Scientist: The target is a cupredoxin domain-containing protein from an unclassified Piscinibacter, possibly a single domain of it, with this sequence: METRTMMTTARHWVAALMALHTLPAQAGDHVVPQKGNAFAVKRLEIRVGDTVRFLNLDPVPHNAFSLSPGNPFDTKILTKGESRDISFDNPGIVDIECAIHPGMQMSIEVRR

The starting binder is this nanobody: QVQLVESGGGLVQAGGSLRLSCAASGFTVGDYLMAWYRQAPGKEREWVAAIIPGIDVTKYADSVKGRFTISRDNAKNTVYLQMNSLKPEDTAVYYCYVLKGGEYWGQGTQVTVSA

Computed backbone of the complex, before any changes:
């Protein structure tokens, strides 16, 4: 009498649940942590229309801002655990810094 | 509706001082990144100074550092650029700027520094 059918069904469901939980981030999603008064990523390459989440993991406040042409932004102040999503809609080099901490910088290259 | 109106430009001798004002309406100046840019004849518009919302941190282009000061008066909803020790190379149209979802510019005010 067939117990194999139940085992096969259980494995199939576990794989489907694991696939849903392990799906790659949606196209265009990137996370840049801020820790130790630094961006954890110094150079990041993304595509036009991608979104970057700036996430403050420090106990002190940060922002991330840029006045680079084509993709200016300011996350505003992020306190510990806060994040802000920024969309990059134009190709180019985006020089990003924290206004609070000198030398806290990174760059993003936005490709077509 | 965002509106920025610059004033205070004029003719000044080298070594002199001017204070530019940018009166804002349609938003609160303390909530958004504000800046001054300038454009000299035949050159591209360039960033001069910025003030970061919430913390009053100021940033300056190297060419003006130590001579220019950006400031904000929230009660008057106005941003200033104090320009000291002016040089002929500071001659330009100066523009107020705000980053509020997008970029917004004032009409500009002429600063002319004579030798």
């Amino acid at each position: 009498m067939e117990t194999r059918t139940m085992m096969t069904t259980a494995r199939h469901w576990v794989a489907a649940l694991m696939a849903l939980h392990t799906l790659p981030a949606q196209a265009g999603d990137h996370v840049v942590p801020q820790k130790g008064n630094a961006f954890a990523v110094k150079r990041l390459e993304i595509r036009v229309g991608d979104t970057v989440r700036f996430l403050n993991l420090d106990p002190v406040p940060h922002n991330a801002f840029s006045l680079s042409p084509g993709n200016p932004f300011d996350t505003k102040i992020l306190t510990k655990g806060e994040s802000r999503d920024i969309s990059f809609d134009n190709p180019g080099i985006v020089d990003i810094e924290c206004a609070i901490h000198p030398g806290m910088q990174m760059s993003i290259e936005v490709r077509r | 509706q965002v509106q920025l109106v610059e004033s205070g430009g004029g003719l000044v001798q080298a070594g002199g001082s001017l204070r530019l004002s940018c009166a804002a309406s349609g938003f609160t100046v303390g909530d958004y990144l504000m800046a001054w840019y300038r454009q000299a004849p035949g050159k591209e518009r360039e960033w001069v100074a910025a003030i970061i919302p919430g913390i009053d941190v100021t940033k300056y282009a190297d060419s003006v550092k130590g001579r220019f000061t950006i400031s904000r008066d929230n009660a008057k909803n106005t941003v200033y650029l104090q320009m000291n020790s002016l040089k002929p190379e500071d001659t330009a149209v100066y523009y107020c700027y705000v980053l509020k979802g997008g970029e917004y510019w004032g009409q500009g005010t002429q600063v002319t520094v004579s030798a």

Where do they meet?

Colleague: Mostly on target loops, where the hydrophobic F65, L67, P72, F73 and A99 lie near the charged D74 and K76. The binder's L33, I52 and K59 gather around target F65, and K59 also forms a salt bridge with E97 on a target strand. Binder W47 and Y97 cover target L67, while binder L99 and E103 meet target P72. Numbering runs sequentially along each chain, without an antibody scheme. All structures and effects here are computed, from a structure prediction model and its interface score, and none is experimentally confirmed.

Scientist: With the starting design as the reference, what does L33G/I52R/K59D do, across CDR1 and CDR2?

Colleague: It is expected to hurt badly, and no reliable complex is predicted. All three original side chains lie against target F65. Glycine removes one, arginine puts a charge in place of another, and aspartate would face target E97 with a like charge. Any of these could be responsible.

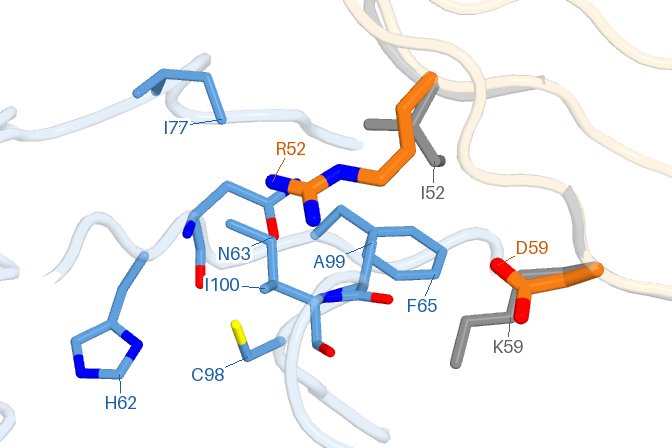
K59D and I52R, laid onto the earlier pose near target F65, A99 and I100, with old side chains gray, new ones orange and target residues blue. In every panel, a dashed line is a polar contact in that particular model; the description keeps to bonds found in a majority of the models.

Scientist: What about Y32R, in CDR1?

Colleague: That variant is far inferior by the score, with no dependable placement. The tyrosine only grazes target K76, so its contacts hardly explain the loss. One possibility is repulsion between the arginine and that lysine.

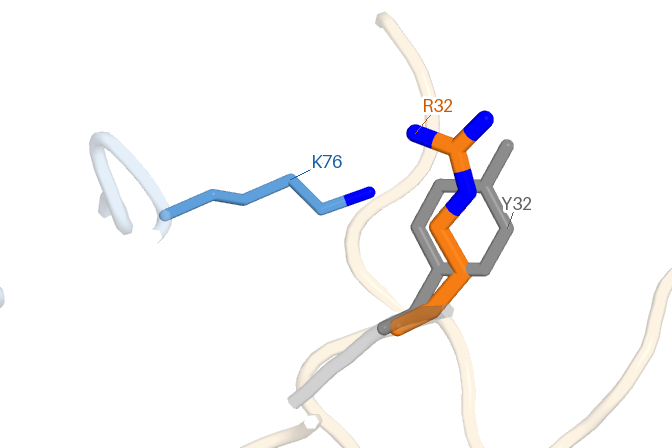
Y32R beside target K76.

Scientist: And D31V/L33I/L99I, in CDR1 and CDR3?

Colleague: These mutations are expected to hurt greatly, leaving the pose uncertain. In the reference, D31 has a backbone hydrogen bond to target K76, L33 rests on target F65 and L67, and L99 on target P72 and F73. Isoleucine branches closer to the backbone than leucine and may fit differently, but the three effects cannot be separated.

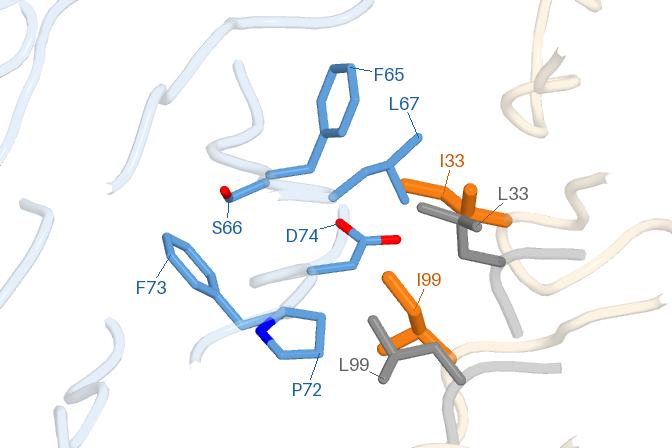
L99I and L33I with target F65, L67, P72 and F73.

Scientist: How does I52F/G54Y/G102R fare, in CDR2 and CDR3?

Colleague: It is superior by the score and becomes the reference. F52 keeps the isoleucine's partners, target F65 and A99, and offers them a broad aromatic face. Where glycine has no lasting contact, Y54 hydrogen bonds to target N63 and D74 and lies against N63, K76 and I77. Binder position 102 makes no steady contact either way.

Elsewhere, binder L33 gains target D74, while binder P53 and I55 lose target K76 and I77, respectively. The new rings are plausible contributors, though neither is isolated here.

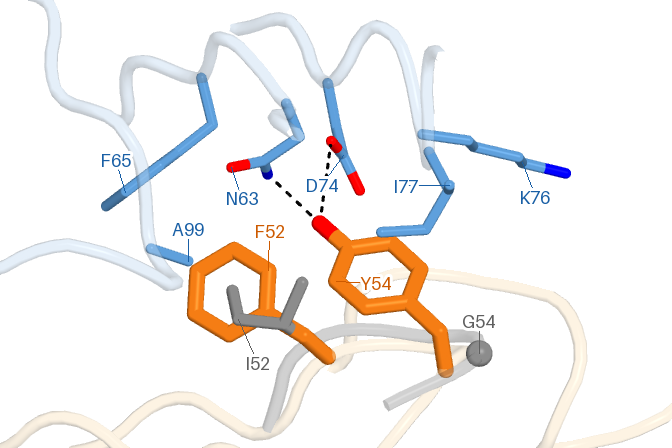
I52F and G54Y among target N63, F65, D74, K76, I77 and A99.

Scientist: From that reference, what does E103W do in CDR3?

Colleague: It is expected to hurt a great deal. Tryptophan meets target P72 just as glutamate does. Binder Y97 loses target L67, while binder Y37 gains a hydrogen bond to the L67 backbone. The bulky ring may disturb its neighbours, but the contacts leave the size of the loss unexplained.

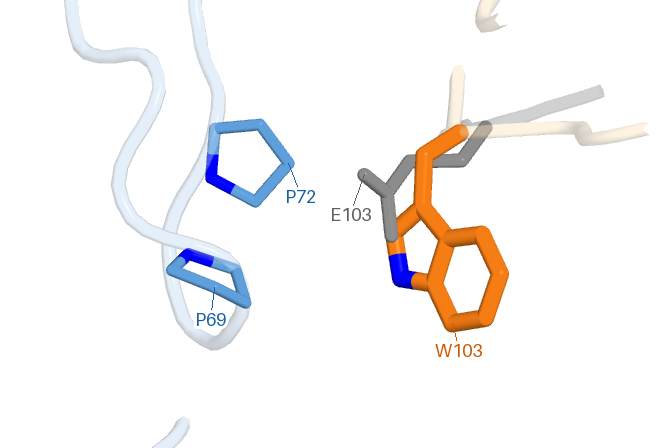
E103W near target P69 and P72.

Scientist: And L99V, in the same loop?

Colleague: By the score it is much inferior. Leucine spans target P72 and F73, whereas the shorter valine reaches only P72. Binder Y97 also shifts from target L67 to P72, and binder Y37 hydrogen bonds to the L67 backbone. Reaching target F73 seems to matter.

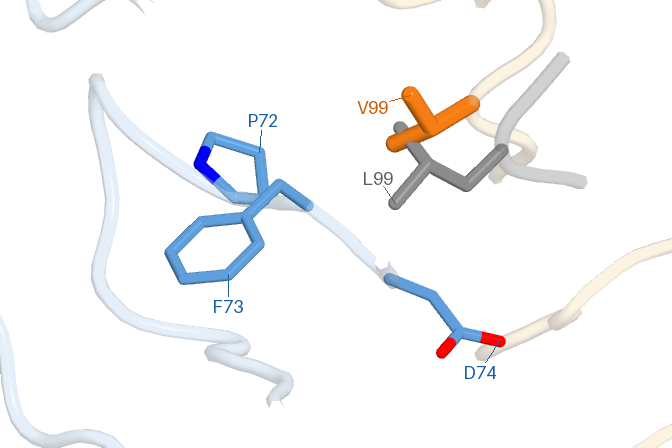
L99V with target P72, F73 and D74.

Scientist: What happens with L33Y, in CDR1?

Colleague: The mutation is expected to hurt severely, and the model cannot place the binder with confidence. The reference leucine sits against target L67 and D74. A long, rigid tyrosine probably needs more room than that spot offers.

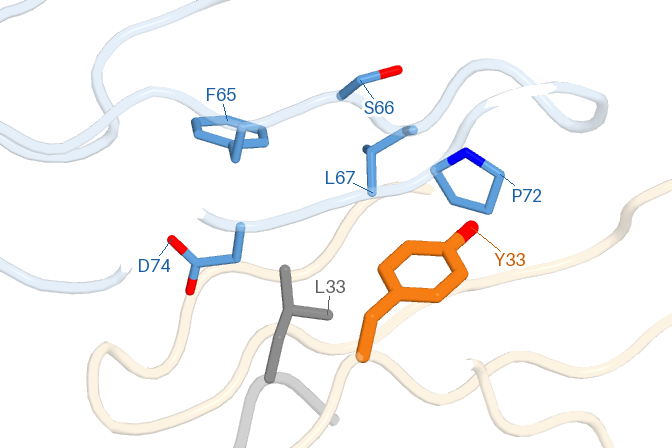
L33Y near target F65, L67 and D74.

Scientist: How about L33W/L99F, pairing CDR1 with CDR3?

Colleague: The pair is far inferior by the score and yields no trustworthy pose. Both leucines become aromatic, one at target L67 and D74, the other at target P72 and F73. Given L33Y, crowding by tryptophan could be enough, so this says little about F99.

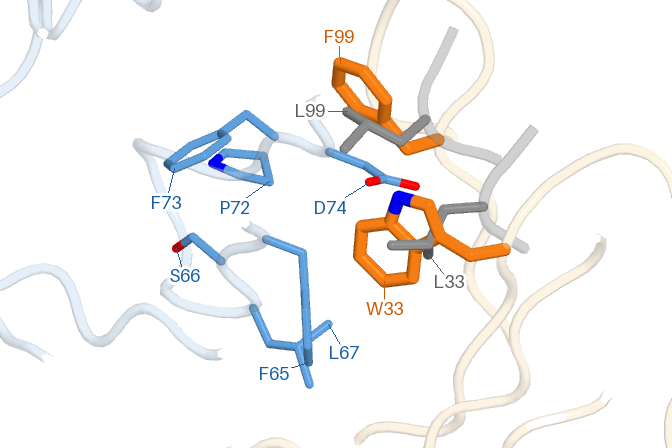
L33W and L99F with target F65, L67, P72, F73 and D74.

Scientist: And L33V/K59L, in CDR1 and CDR2?

Colleague: This is expected to hurt heavily, with the docking left unresolved. Valine shortens the side chain facing target L67 and D74. Leucine at 59 might still suit target F65 and A99, but it cannot replace the salt bridge to target E97. Either change could account for the result.

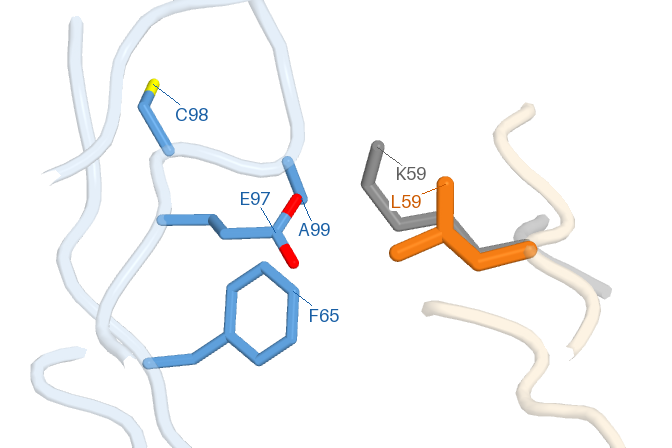
K59L beside target F65, E97 and A99.

Scientist: What does F52A do, in CDR2?

Colleague: It makes the design far inferior by the score, and no convincing complex emerges. A methyl group cannot cover target F65 and A99 as the ring does. Since this is a single mutation, it suggests that hydrophobic bulk here anchors the interface.

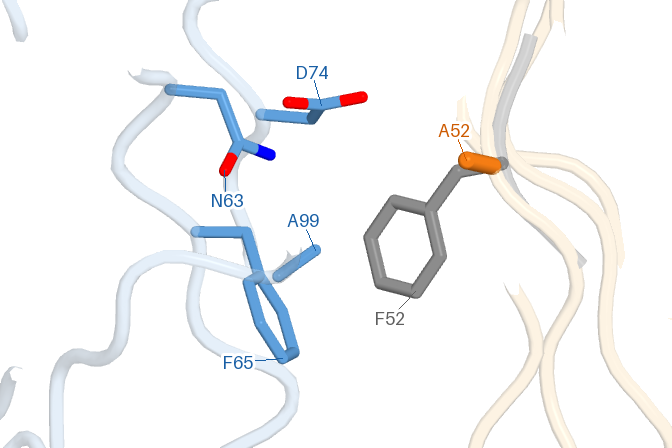
F52A, laid onto the earlier pose, with target N63, F65, D74 and A99.

Scientist: What about L99P, in CDR3?

Colleague: Proline is expected to hurt considerably. It only brushes target P72 and F73, where leucine sits snugly, and binder L33 picking up target F65 does not compensate. Lost reach is a likely cause, as with valine, and proline may also constrain the loop.

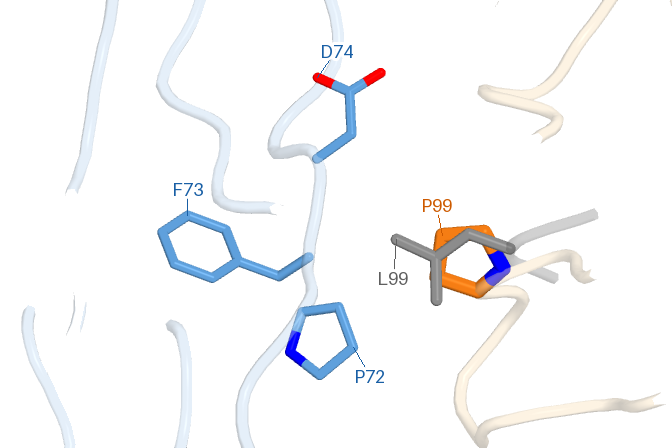
L99P near target P72, F73 and D74.

Scientist: And L33F/V57D/E103T, with a mutation in each CDR?

Colleague: The score rates it much inferior, and its placement is unreliable. A ring replaces the leucine at target L67 and D74, a charge replaces the valine against target A99, and a shorter residue replaces the glutamate at target P72. Crowding or burying a charge could be costly, but no single cause is established.

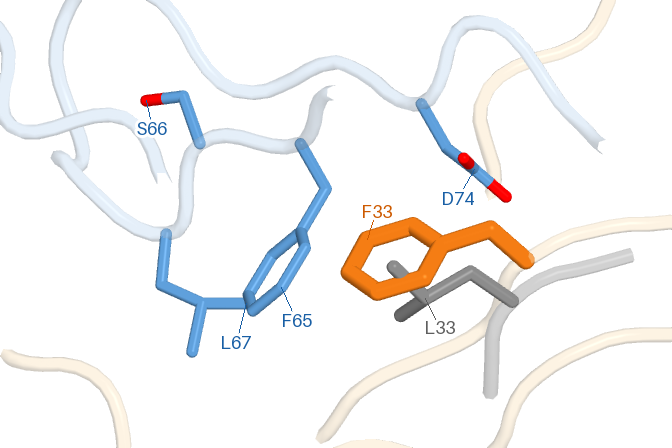
L33F with target F65, S66, L67 and D74.

Scientist: What does Y97L do, at the base of CDR3?

Colleague: It is expected to help greatly, and this variant becomes the reference. The tyrosine rests on target L67, whereas the leucine merely skims target P72. The binder's framework Y37 now lies against L67 and hydrogen bonds to its backbone. Binder L33 moves from target L67 to F65, and binder V57 and K59 lose target A99.

The smaller residue probably lets the framework settle onto the target loop. That hydrogen bond also appears with E103W and L99V, so it is not sufficient by itself, and the added nonpolar contact from Y37 may be the difference.

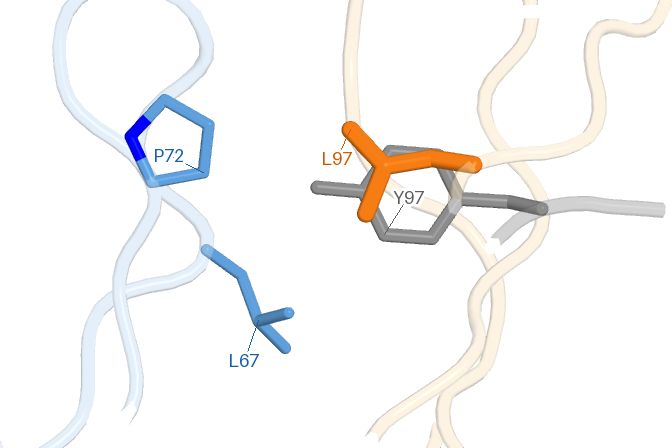
Y97L beside target L67 and P72.

Scientist: With L97 in place, how does D31E fare in CDR1?

Colleague: It is about level by the score, so the reference stays. Aspartate has only a glancing contact with target K76 here, and the glutamate variant has a backbone hydrogen bond to it. The charge is conserved, and a backbone bond need not depend much on the side chain.

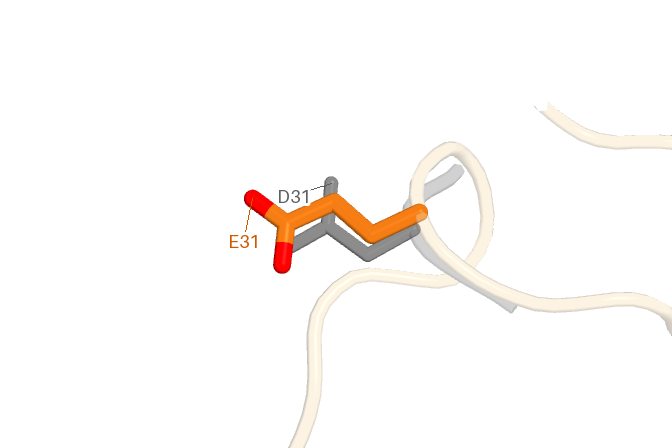
D31E, with no target residue close enough to be drawn.

Scientist: And D31P/L33T/I55L, in CDR1 and CDR2?

Colleague: The set is expected neither to help nor to hurt appreciably, and it is not carried forward. P31 stays at the fringe of target K76. T33 gives up target F65 but keeps D74 and adds a hydrogen bond to it. L55 loses the isoleucine's contacts with target A99 and I100, while binder L99 gains target D74. Gains and losses may cancel, with the small hydroxyl side chain suiting the target's carboxylate.

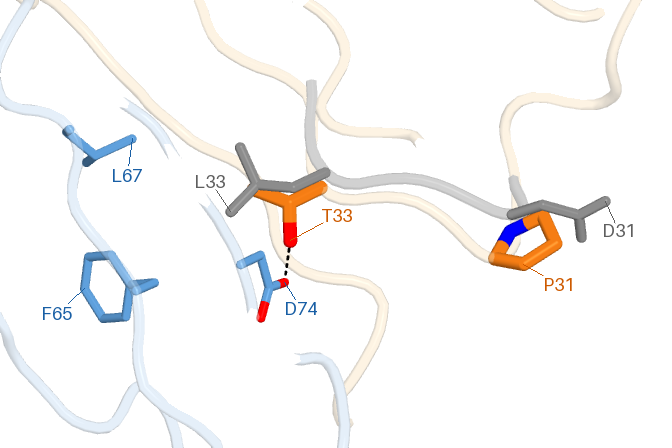
L33T and D31P with target F65, L67 and D74.

Scientist: What about Y32R/A35L/F52L, in those same loops?

Colleague: That combination is far inferior by the score, with no credible pose. In the reference, Y32 leans on target K76, A35 just reaches target L67, and F52 covers target F65 and A99. Y32R is already harmful alone in the starting design. Extra bulk at 35 and the missing ring at 52 may add to that.

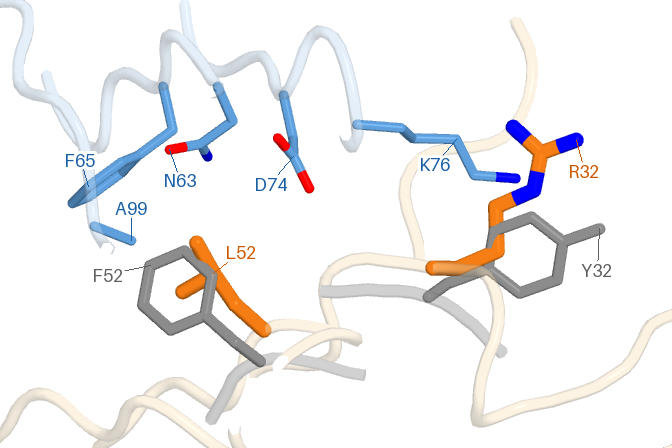
F52L and Y32R near target F65, K76 and A99.

Scientist: How does Y54G/L99F do, in CDR2 and CDR3?

Colleague: It is expected to help, and it becomes the reference. Returning to glycine gives up the tyrosine's hydrogen bonds to target N63 and D74 and its contact with K76 and I77. F99 keeps target P72 and F73 and extends to D74 and to I86, on a strand. Binder I55 trades target A99 for I77, and binder L33 loses target F65.

The ring's longer reach is a plausible cause and fits the losses with valine and proline, although the two mutations are not separated. It also suggests that tryptophan is the trouble in L33W/L99F.

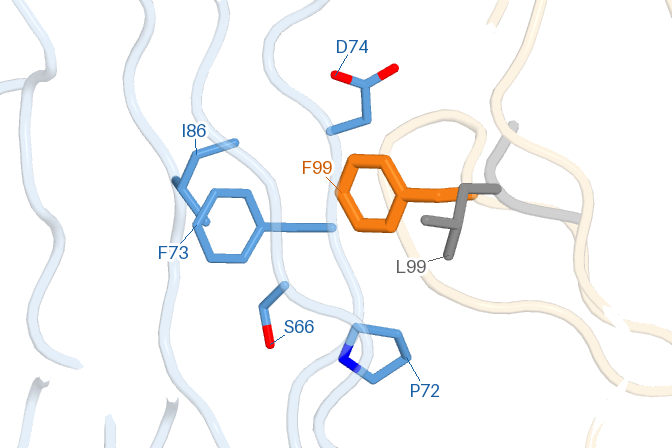
L99F among target P72, F73, D74 and I86.

Scientist: And D31S/Y32M/F52A, in CDR1 and CDR2?

Colleague: By the score this variant is much inferior, and the binder's position becomes doubtful. D31 and Y32 both engage target K76 in the reference, and F52 covers target F65 and A99. F52A is very damaging alone, so it may suffice here, leaving the other mutations hard to judge.

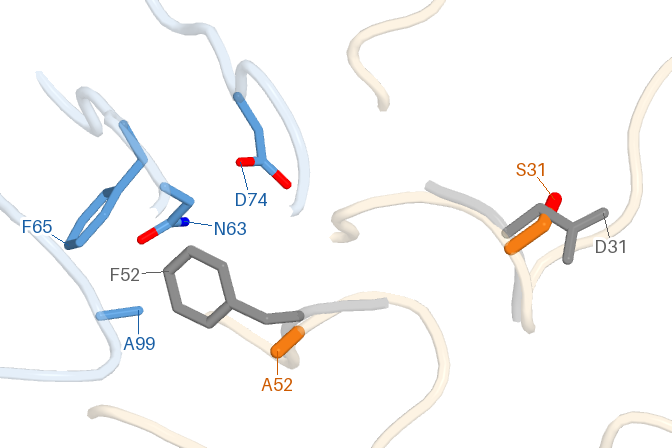
F52A and D31S, laid onto the earlier pose, with target N63, F65, D74 and A99.

Scientist: What happens with L33K, in CDR1?

Colleague: It is expected to hurt sharply. Leucine sits against target D74, but the lysine variant adopts a different pose, with K33 forming a salt bridge to target E97 and a hydrogen bond to the backbone of target C98. Those attractive contacts apparently do not repay the loss of the original arrangement.

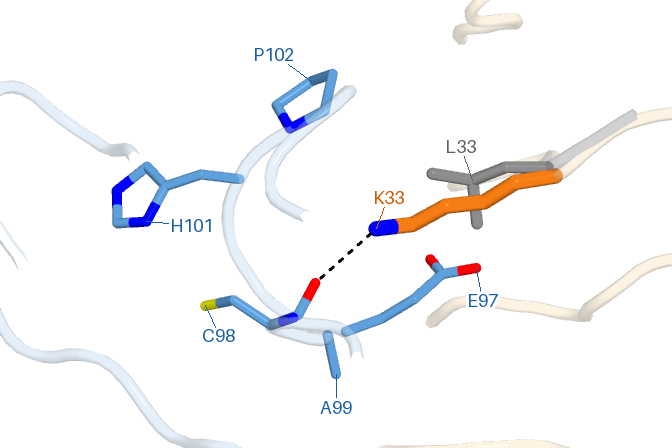
L33K, with the old binder laid onto the new pose, near target E97, C98 and A99.

Scientist: Which design is best overall?

Colleague: The one carrying I52F/Y97L/L99F/G102R, with position 54 back at glycine. It is far superior to the start by the score, and its interface is confidently predicted. Its sequence is: QVQLVESGGGLVQAGGSLRLSCAASGFTVGDYLMAWYRQAPGKEREWVAAIFPGIDVTKYADSVKGRFTISRDNAKNTVYLQMNSLKPEDTAVYYCLVFKGREYWGQGTQVTVSA

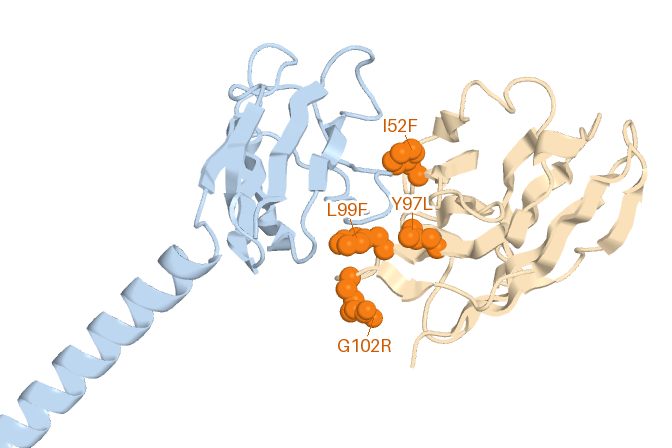
The whole final complex, with the target pale blue, the binder pale orange and side chains that differ from the start as orange spheres.

Scientist: So what does this target want from a binder?

Colleague: The predictions favor hydrophobic side chains sized to each part of its loops. That means phenylalanine at binder position 52, against target F65 and A99, and another at 99, reaching across target P72, F73, D74 and I86. They favor leucine over tyrosine at binder 97, apparently so that framework Y37 can join binder W47 and A50 around target L67.

The best design also keeps binder K59 paired with target E97, binder D31 and Y32 at target K76, and binder E103 at target P72. Binder position 33 suits leucine beside target D74, with threonine tolerated in one combination. Binder Y54 is dispensable alongside F99, and R102 has no evident role in the interface.

On the binder, the predictions argue against aromatic residues or lysine at 33, arginine at 32, alanine at 52, valine or proline at 99, and tryptophan at 103. Replacing K59 also looks risky, although that evidence comes only from combined mutations.